# Tuning a minibinder against the ResA oxidoreductase

The target is the thiol-disulfide oxidoreductase ResA from *Poriferisphaera corsica*, possibly just one domain of it: MLIVLVAFAGCARQAPGFSAPMLRAGEVDREGRLVNDDEFVLSENRGKYVLVFFWMADSHLCRVQAGWVQRAWERFGGRDDFTVIGLSLDDNPSETIRFTEAAGMSFPQAYLGKWEFDQVRPAYGTRGVPAVFLVNPEGKIVGVNLRDGEILDVVTEQLKVGKK

The starting design is a 91-residue helical minibinder: MSEEELEELTKKYKKLKKLYDEFQKIVDETLKTKGKKYGITEDQFLNILRLVQKKHPEYYISLDDIEDPNFEEKFKKNQDKILKLALKEIE

Binder helix 1 runs along a target helix bearing Leu61, Val64, Trp68 and Arg71, near the target's loop residues Arg147 and Asp148. Binder helix 2 faces target Trp115, Glu116, Arg121 and Arg127.

No binding is measured here; all structures and outcomes are computed predictions. Every substitution is in the binder, and each variant is built on and compared with the baseline, the best design so far.

## Along helices 1 and 2

Leu6Glu replaces a helix 1 leucine lying against target Gly67, Trp68 and Arg71. In this variant, the predicted interaction is greatly weakened. No reliable pose emerges, probably because a carboxylate is costly to bury where a hydrophobic side chain covered the tryptophan.

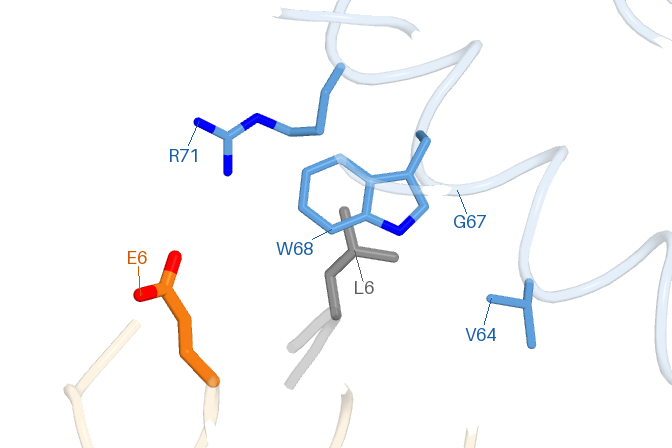
Leu6Glu, laid onto the earlier pose, by target Gly67, Trp68 and Arg71, with the old side chain gray, the new one orange and target residues blue. Only one of the repeated predictions is pictured each time, with dashes for its possible hydrogen bonds; only those that persist from model to model count as bonds in the text.

Glu42Phe removes a helix 2 salt bridge to target Arg127. When it is modelled, the complex is essentially unaffected, so the baseline stands. The ring still rests against the arginine, suggesting that packing can stand in for this charge pair.

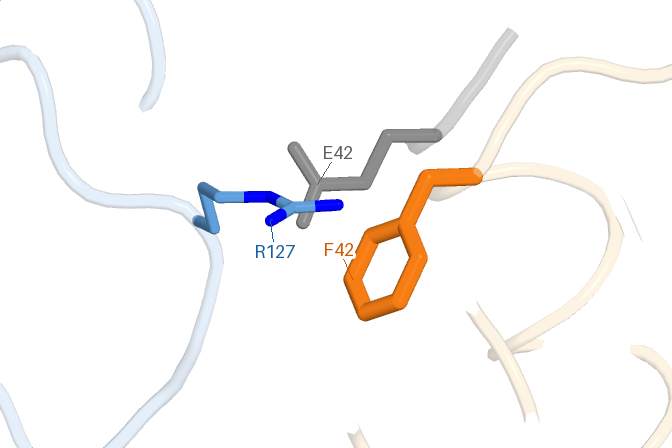
Glu42Phe beside target Arg127.

Thr30Val + Asp43Glu changes a helix 1 residue with no lasting target contact and a helix 2 aspartate paired with target Arg121. The modelled variant is seemingly a stronger binder and becomes the baseline. The longer Glu43 keeps the salt bridge and also reaches target Pro122, while neighboring polar contacts rearrange. That reach may help, though this variant cannot separate the two substitutions.

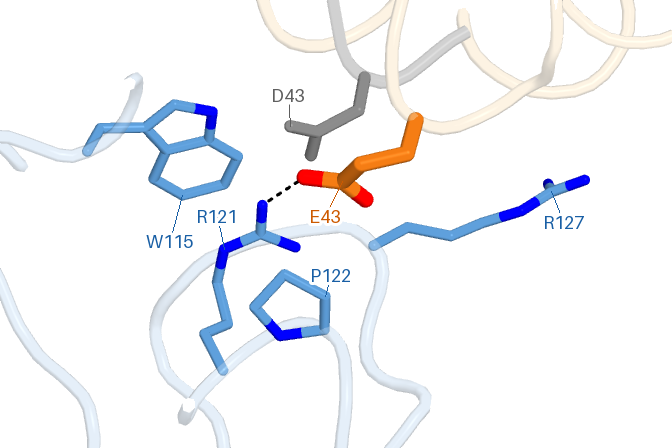
Asp43Glu near target Trp115, Arg121 and Pro122.

Glu43Asp + Leu46Ile shortens that glutamate again and alters a helix 2 leucine resting on target Arg127. As far as predicted binding goes, the pair is detrimental. Both new side chains meet target Trp115, giving up Pro122 and Arg127, and binder Asn47 loses its hydrogen bond to the tryptophan. Either substitution could be responsible.

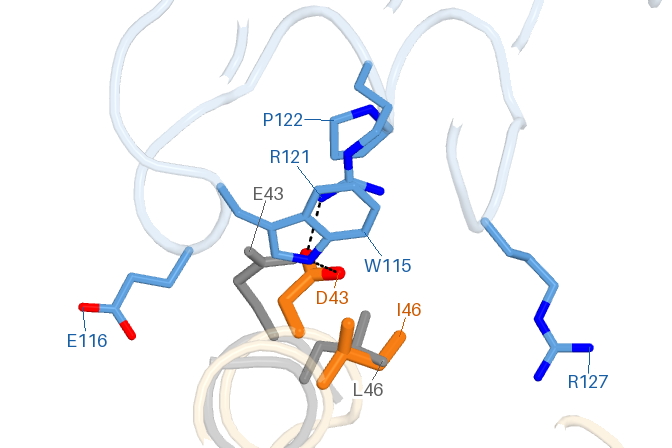
Glu43Asp + Leu46Ile among target Trp115, Arg121, Pro122 and Arg127.

## Side chains facing target Leu61 and Trp115

Tyr20Met swaps out a helix 1 ring that leans on target Leu61. In the model, this mutant looks like a step backward. Methionine only grazes the leucine, so the broad ring probably supplies cover that a slender chain cannot.

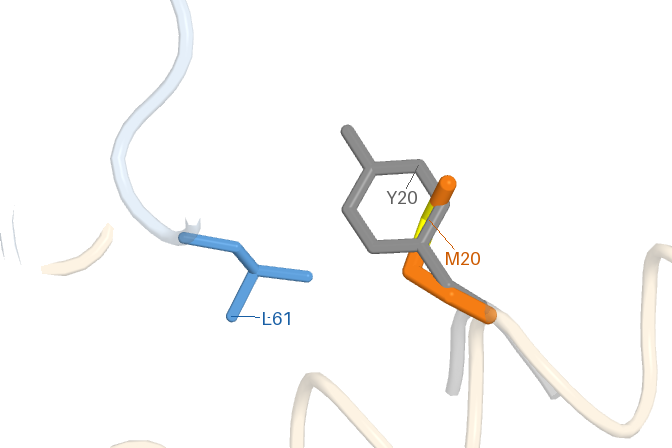
Tyr20Met beside target Leu61.

Arg50Thr shortens a helix 2 residue that lies against target Met56 and Trp115 and pairs with Asp58. The predicted effect on binding is detrimental. Threonine retains only the tryptophan contact, apparently lacking the length and charge to serve the other partners.

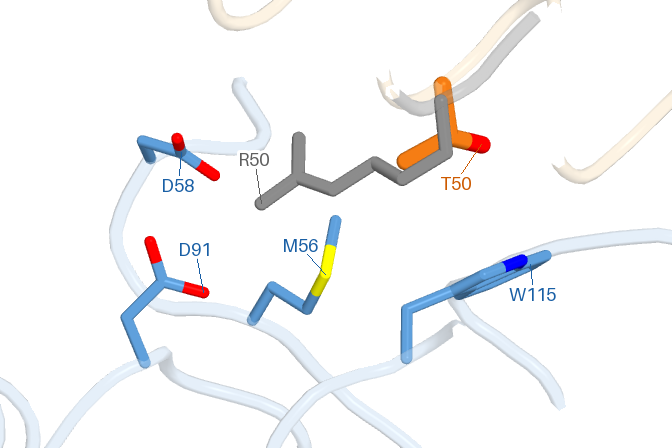
Arg50Thr among target Met56, Asp58 and Trp115.

Tyr13Phe removes the hydroxyl from a helix 1 ring touching target Leu61, Val64 and Asp148. The predicted interaction is severely weakened, and the binder cannot be placed with confidence. The hydroxyl may satisfy a polar neighbor, but no such hydrogen bond is seen, so the contacts leave this large loss unexplained.

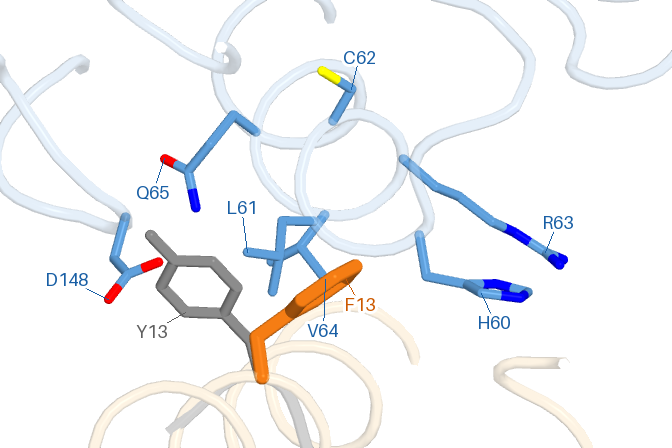
Tyr13Phe, laid onto the earlier pose, near target Leu61, Val64 and Asp148.

## Around the target's arginines

Gln24Phe + Ile40Val + Leu87Ile changes a helix 1 glutamine that brushes target Arg127, plus loop and helix 4 residues with no steady target contact. When these are modelled, the complex is stabilized, and all three enter the baseline. Phe24 settles against Arg127 as binder Glu42 stops packing there. The gain could equally come from the other substitutions acting within the binder.

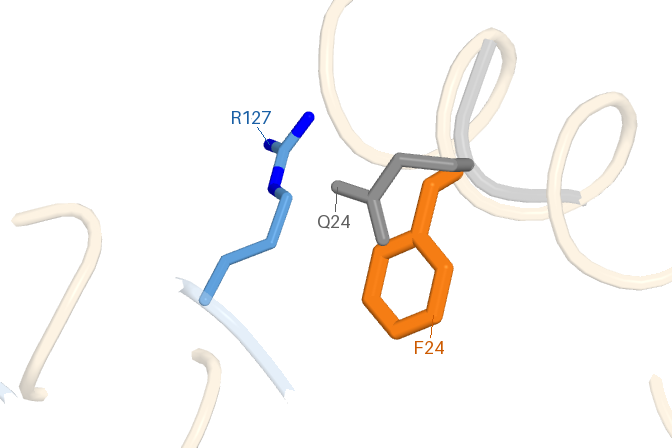
Gln24Phe beside target Arg127.

Glu7Met + Leu46Asp + Leu51Asn alters residues touching target Trp68, Arg127 and, lightly, Glu116, respectively. The modelled variant is seemingly a weaker binder. Met7 keeps its contact and Asp46 forms a salt bridge with Arg127, but Asn51 loses touch with the target. Binder Glu43 also leaves Pro122, and binder Arg50 parts from Asp58, so the new charge pair may not repay the wider disruption.

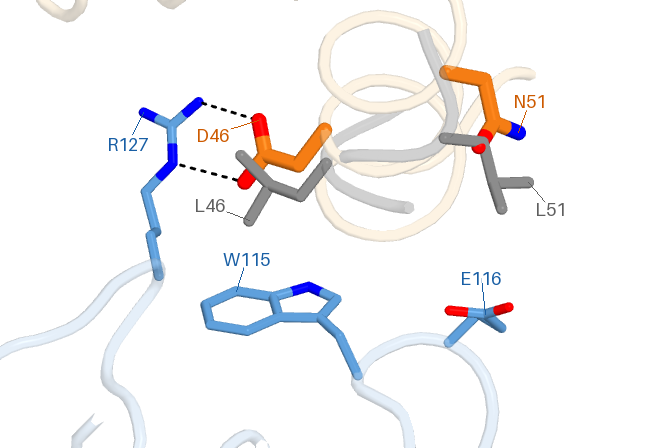
Leu46Asp + Leu51Asn near target Trp115, Glu116 and Arg127.

Lys17Glu reverses the charge of a helix 1 residue that touches target Leu61 and sits close to the positive Arg147. For predicted binding, it is beneficial and is carried forward. Glu17 keeps the leucine contact and pairs with Arg147, while binder Lys14 gains a salt bridge to target Asp148. Turning repulsion into attraction likely outweighs having the new carboxylate near Asp148.

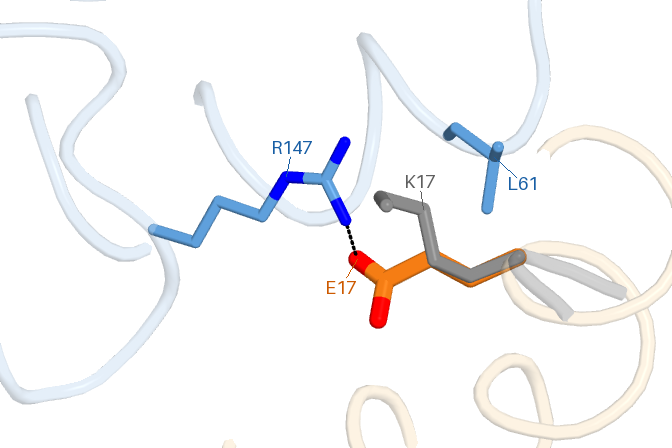
Lys17Glu by target Leu61 and Arg147.

Leu9Phe + Phe24Tyr + Glu43Thr changes residues contacting target Val64, Arg127 and the Arg121–Pro122 pair, respectively. This mutant looks like a setback in the prediction. Phe9 adds a contact with target Arg63 and Tyr24 stays on Arg127, but Thr43 cannot form the Arg121 salt bridge. That loss is a plausible cause, though it is not tested alone.

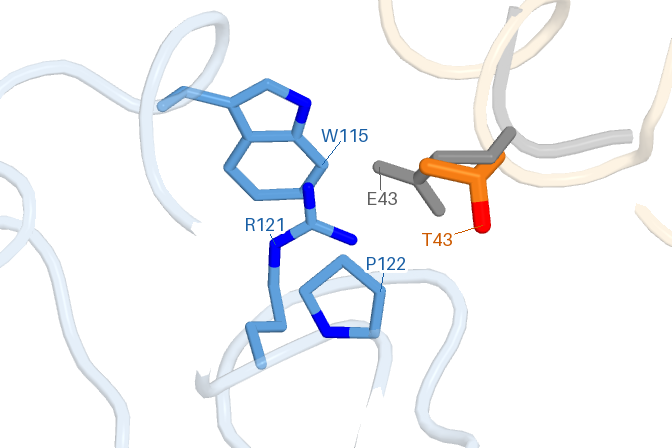
Glu43Thr near target Arg121 and Pro122.

Glu3Asp + Leu46Gln shortens the helix 1 partner of target Arg71 and makes the leucine on Arg127 polar. The computed effect on binding is unfavorable. Asp3 keeps its salt bridge and Gln46 hydrogen-bonds to the Arg127 backbone, yet binder Arg50 loses target Asp58. The added hydrogen bond may be a poor trade, although neither substitution can be singled out.

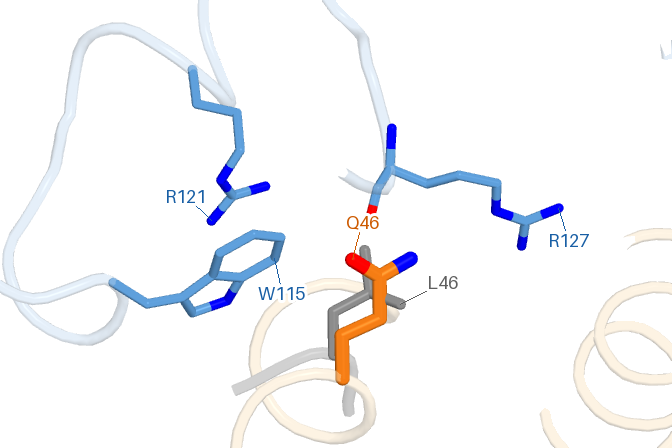
Leu46Gln among target Trp115, Arg121 and Arg127.

## From target Trp68 and His60 across to helix 2

Glu7Ile + Phe23Tyr alters two helix 1 residues, the first against target Trp68 and the second without a steady contact. The predicted interaction is preserved, and the baseline stays. Ile7 still meets the tryptophan and Tyr23 gains no partner, suggesting that extra hydrophobicity buys little at position 7.

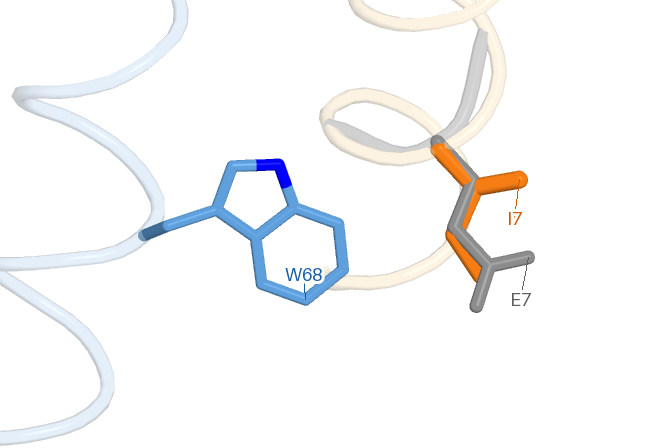
Glu7Ile beside target Trp68.

Ser62Thr adds a methyl group to a binder loop residue that just skims target His60. When it is modelled, the complex is stabilized, making this the new baseline. Thr62 touches the histidine just as lightly, so the contacts do not explain the gain. The branched side chain might steady the loop.

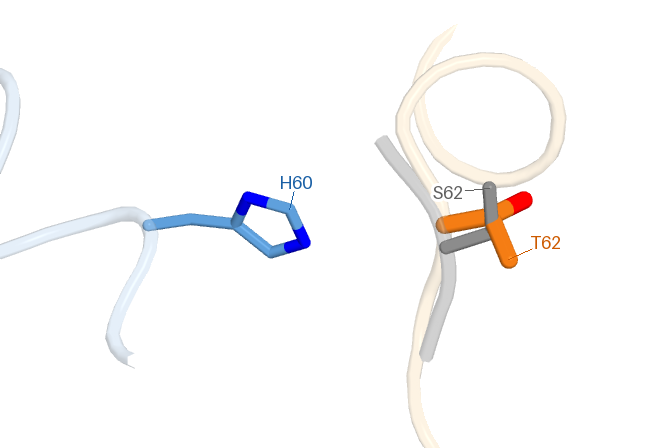
Ser62Thr beside target His60.

Lys14Gln + Leu46Phe neutralizes the partner of target Asp148 and enlarges the leucine on Arg127. The variant is seemingly a weaker binder in the model. Phe46 remains on the arginine, but Gln14 loses its hold and binder Glu17 trades its Arg147 salt bridge for a hydrogen bond to target Gln65. Unravelling these charge pairs may be the cost, though the larger ring could contribute.

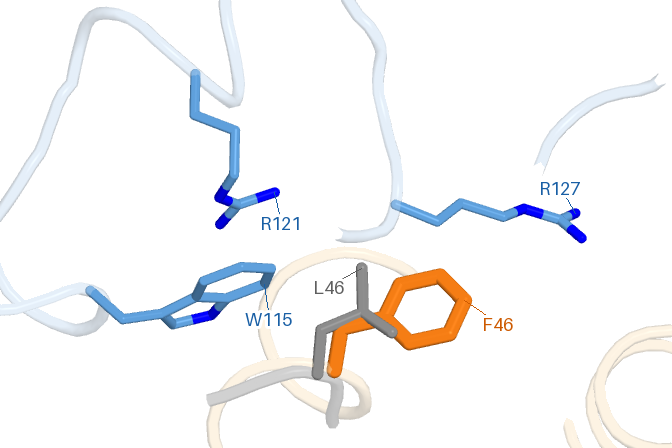
Leu46Phe among target Trp115, Arg121 and Arg127.

Glu43Asp, now on its own, shortens the residue contacting target Arg121 and Pro122. As far as predicted binding goes, it is detrimental. Aspartate keeps both contacts, so the difference is presumably one of geometry. This supports a role for Glu43 in the earlier Thr30Val + Asp43Glu gain.

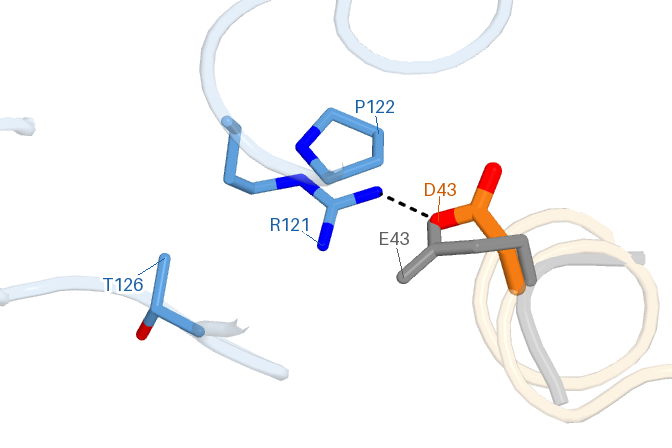
Glu43Asp near target Arg121 and Pro122.

Phe24Glu replaces a ring that by now only brushes target Arg127. In the prediction, this mutant looks like a wash and is not kept. Glutamate makes the same faint contact without a salt bridge, suggesting that the ring contributes little here.

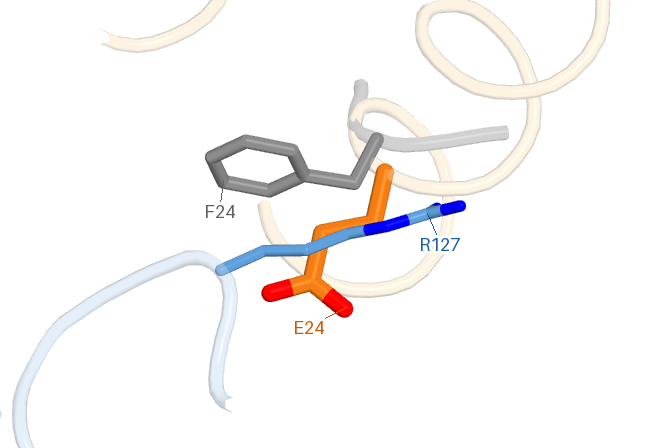
Phe24Glu beside target Arg127.

## The whole interface

The best design carries Lys17Glu + Gln24Phe + Thr30Val + Ile40Val + Asp43Glu + Ser62Thr + Leu87Ile. Its modelled interface is confident, and it is predicted to bind far better than the starting design.

Its sequence is: MSEEELEELTKKYKKLEKLYDEFFKIVDEVLKTKGKKYGVTEEQFLNILRLVQKKHPEYYITLDDIEDPNFEEKFKKNQDKILKLAIKEIE

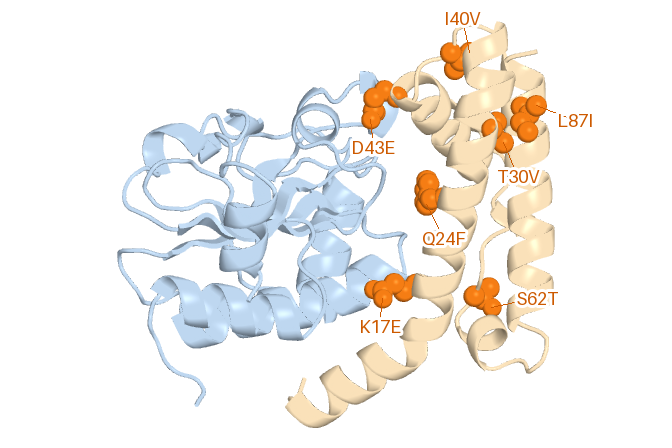
The final complex, with the target pale blue, the binder pale orange and side chains that differ from the start as orange spheres.

On helix 1, the predictions favor hydrophobic Leu6 against target Trp68, Tyr13 with its hydroxyl beside target Val64, and the Tyr20 ring on target Leu61. They also favor an acid at position 17 facing target Arg147, with neighboring Lys14 paired to target Asp148.

On helix 2, they favor long, charged side chains: Glu43 for target Arg121 and Pro122, and Arg50 for target Met56, Asp58 and Trp115. Leucine is the safest choice at 46, although its replacements appear only alongside other substitutions. In the binder loop near target His60, threonine is preferred to serine at 62, while positions 7, 24 and 42 appear tolerant.

The models argue against an acid at position 6, a lysine facing target Arg147, removing the Tyr13 hydroxyl or the Tyr20 ring, and shortening residue 43 or 50. They also caution against counting on a new salt bridge or hydrogen bond when established contacts nearby are lost.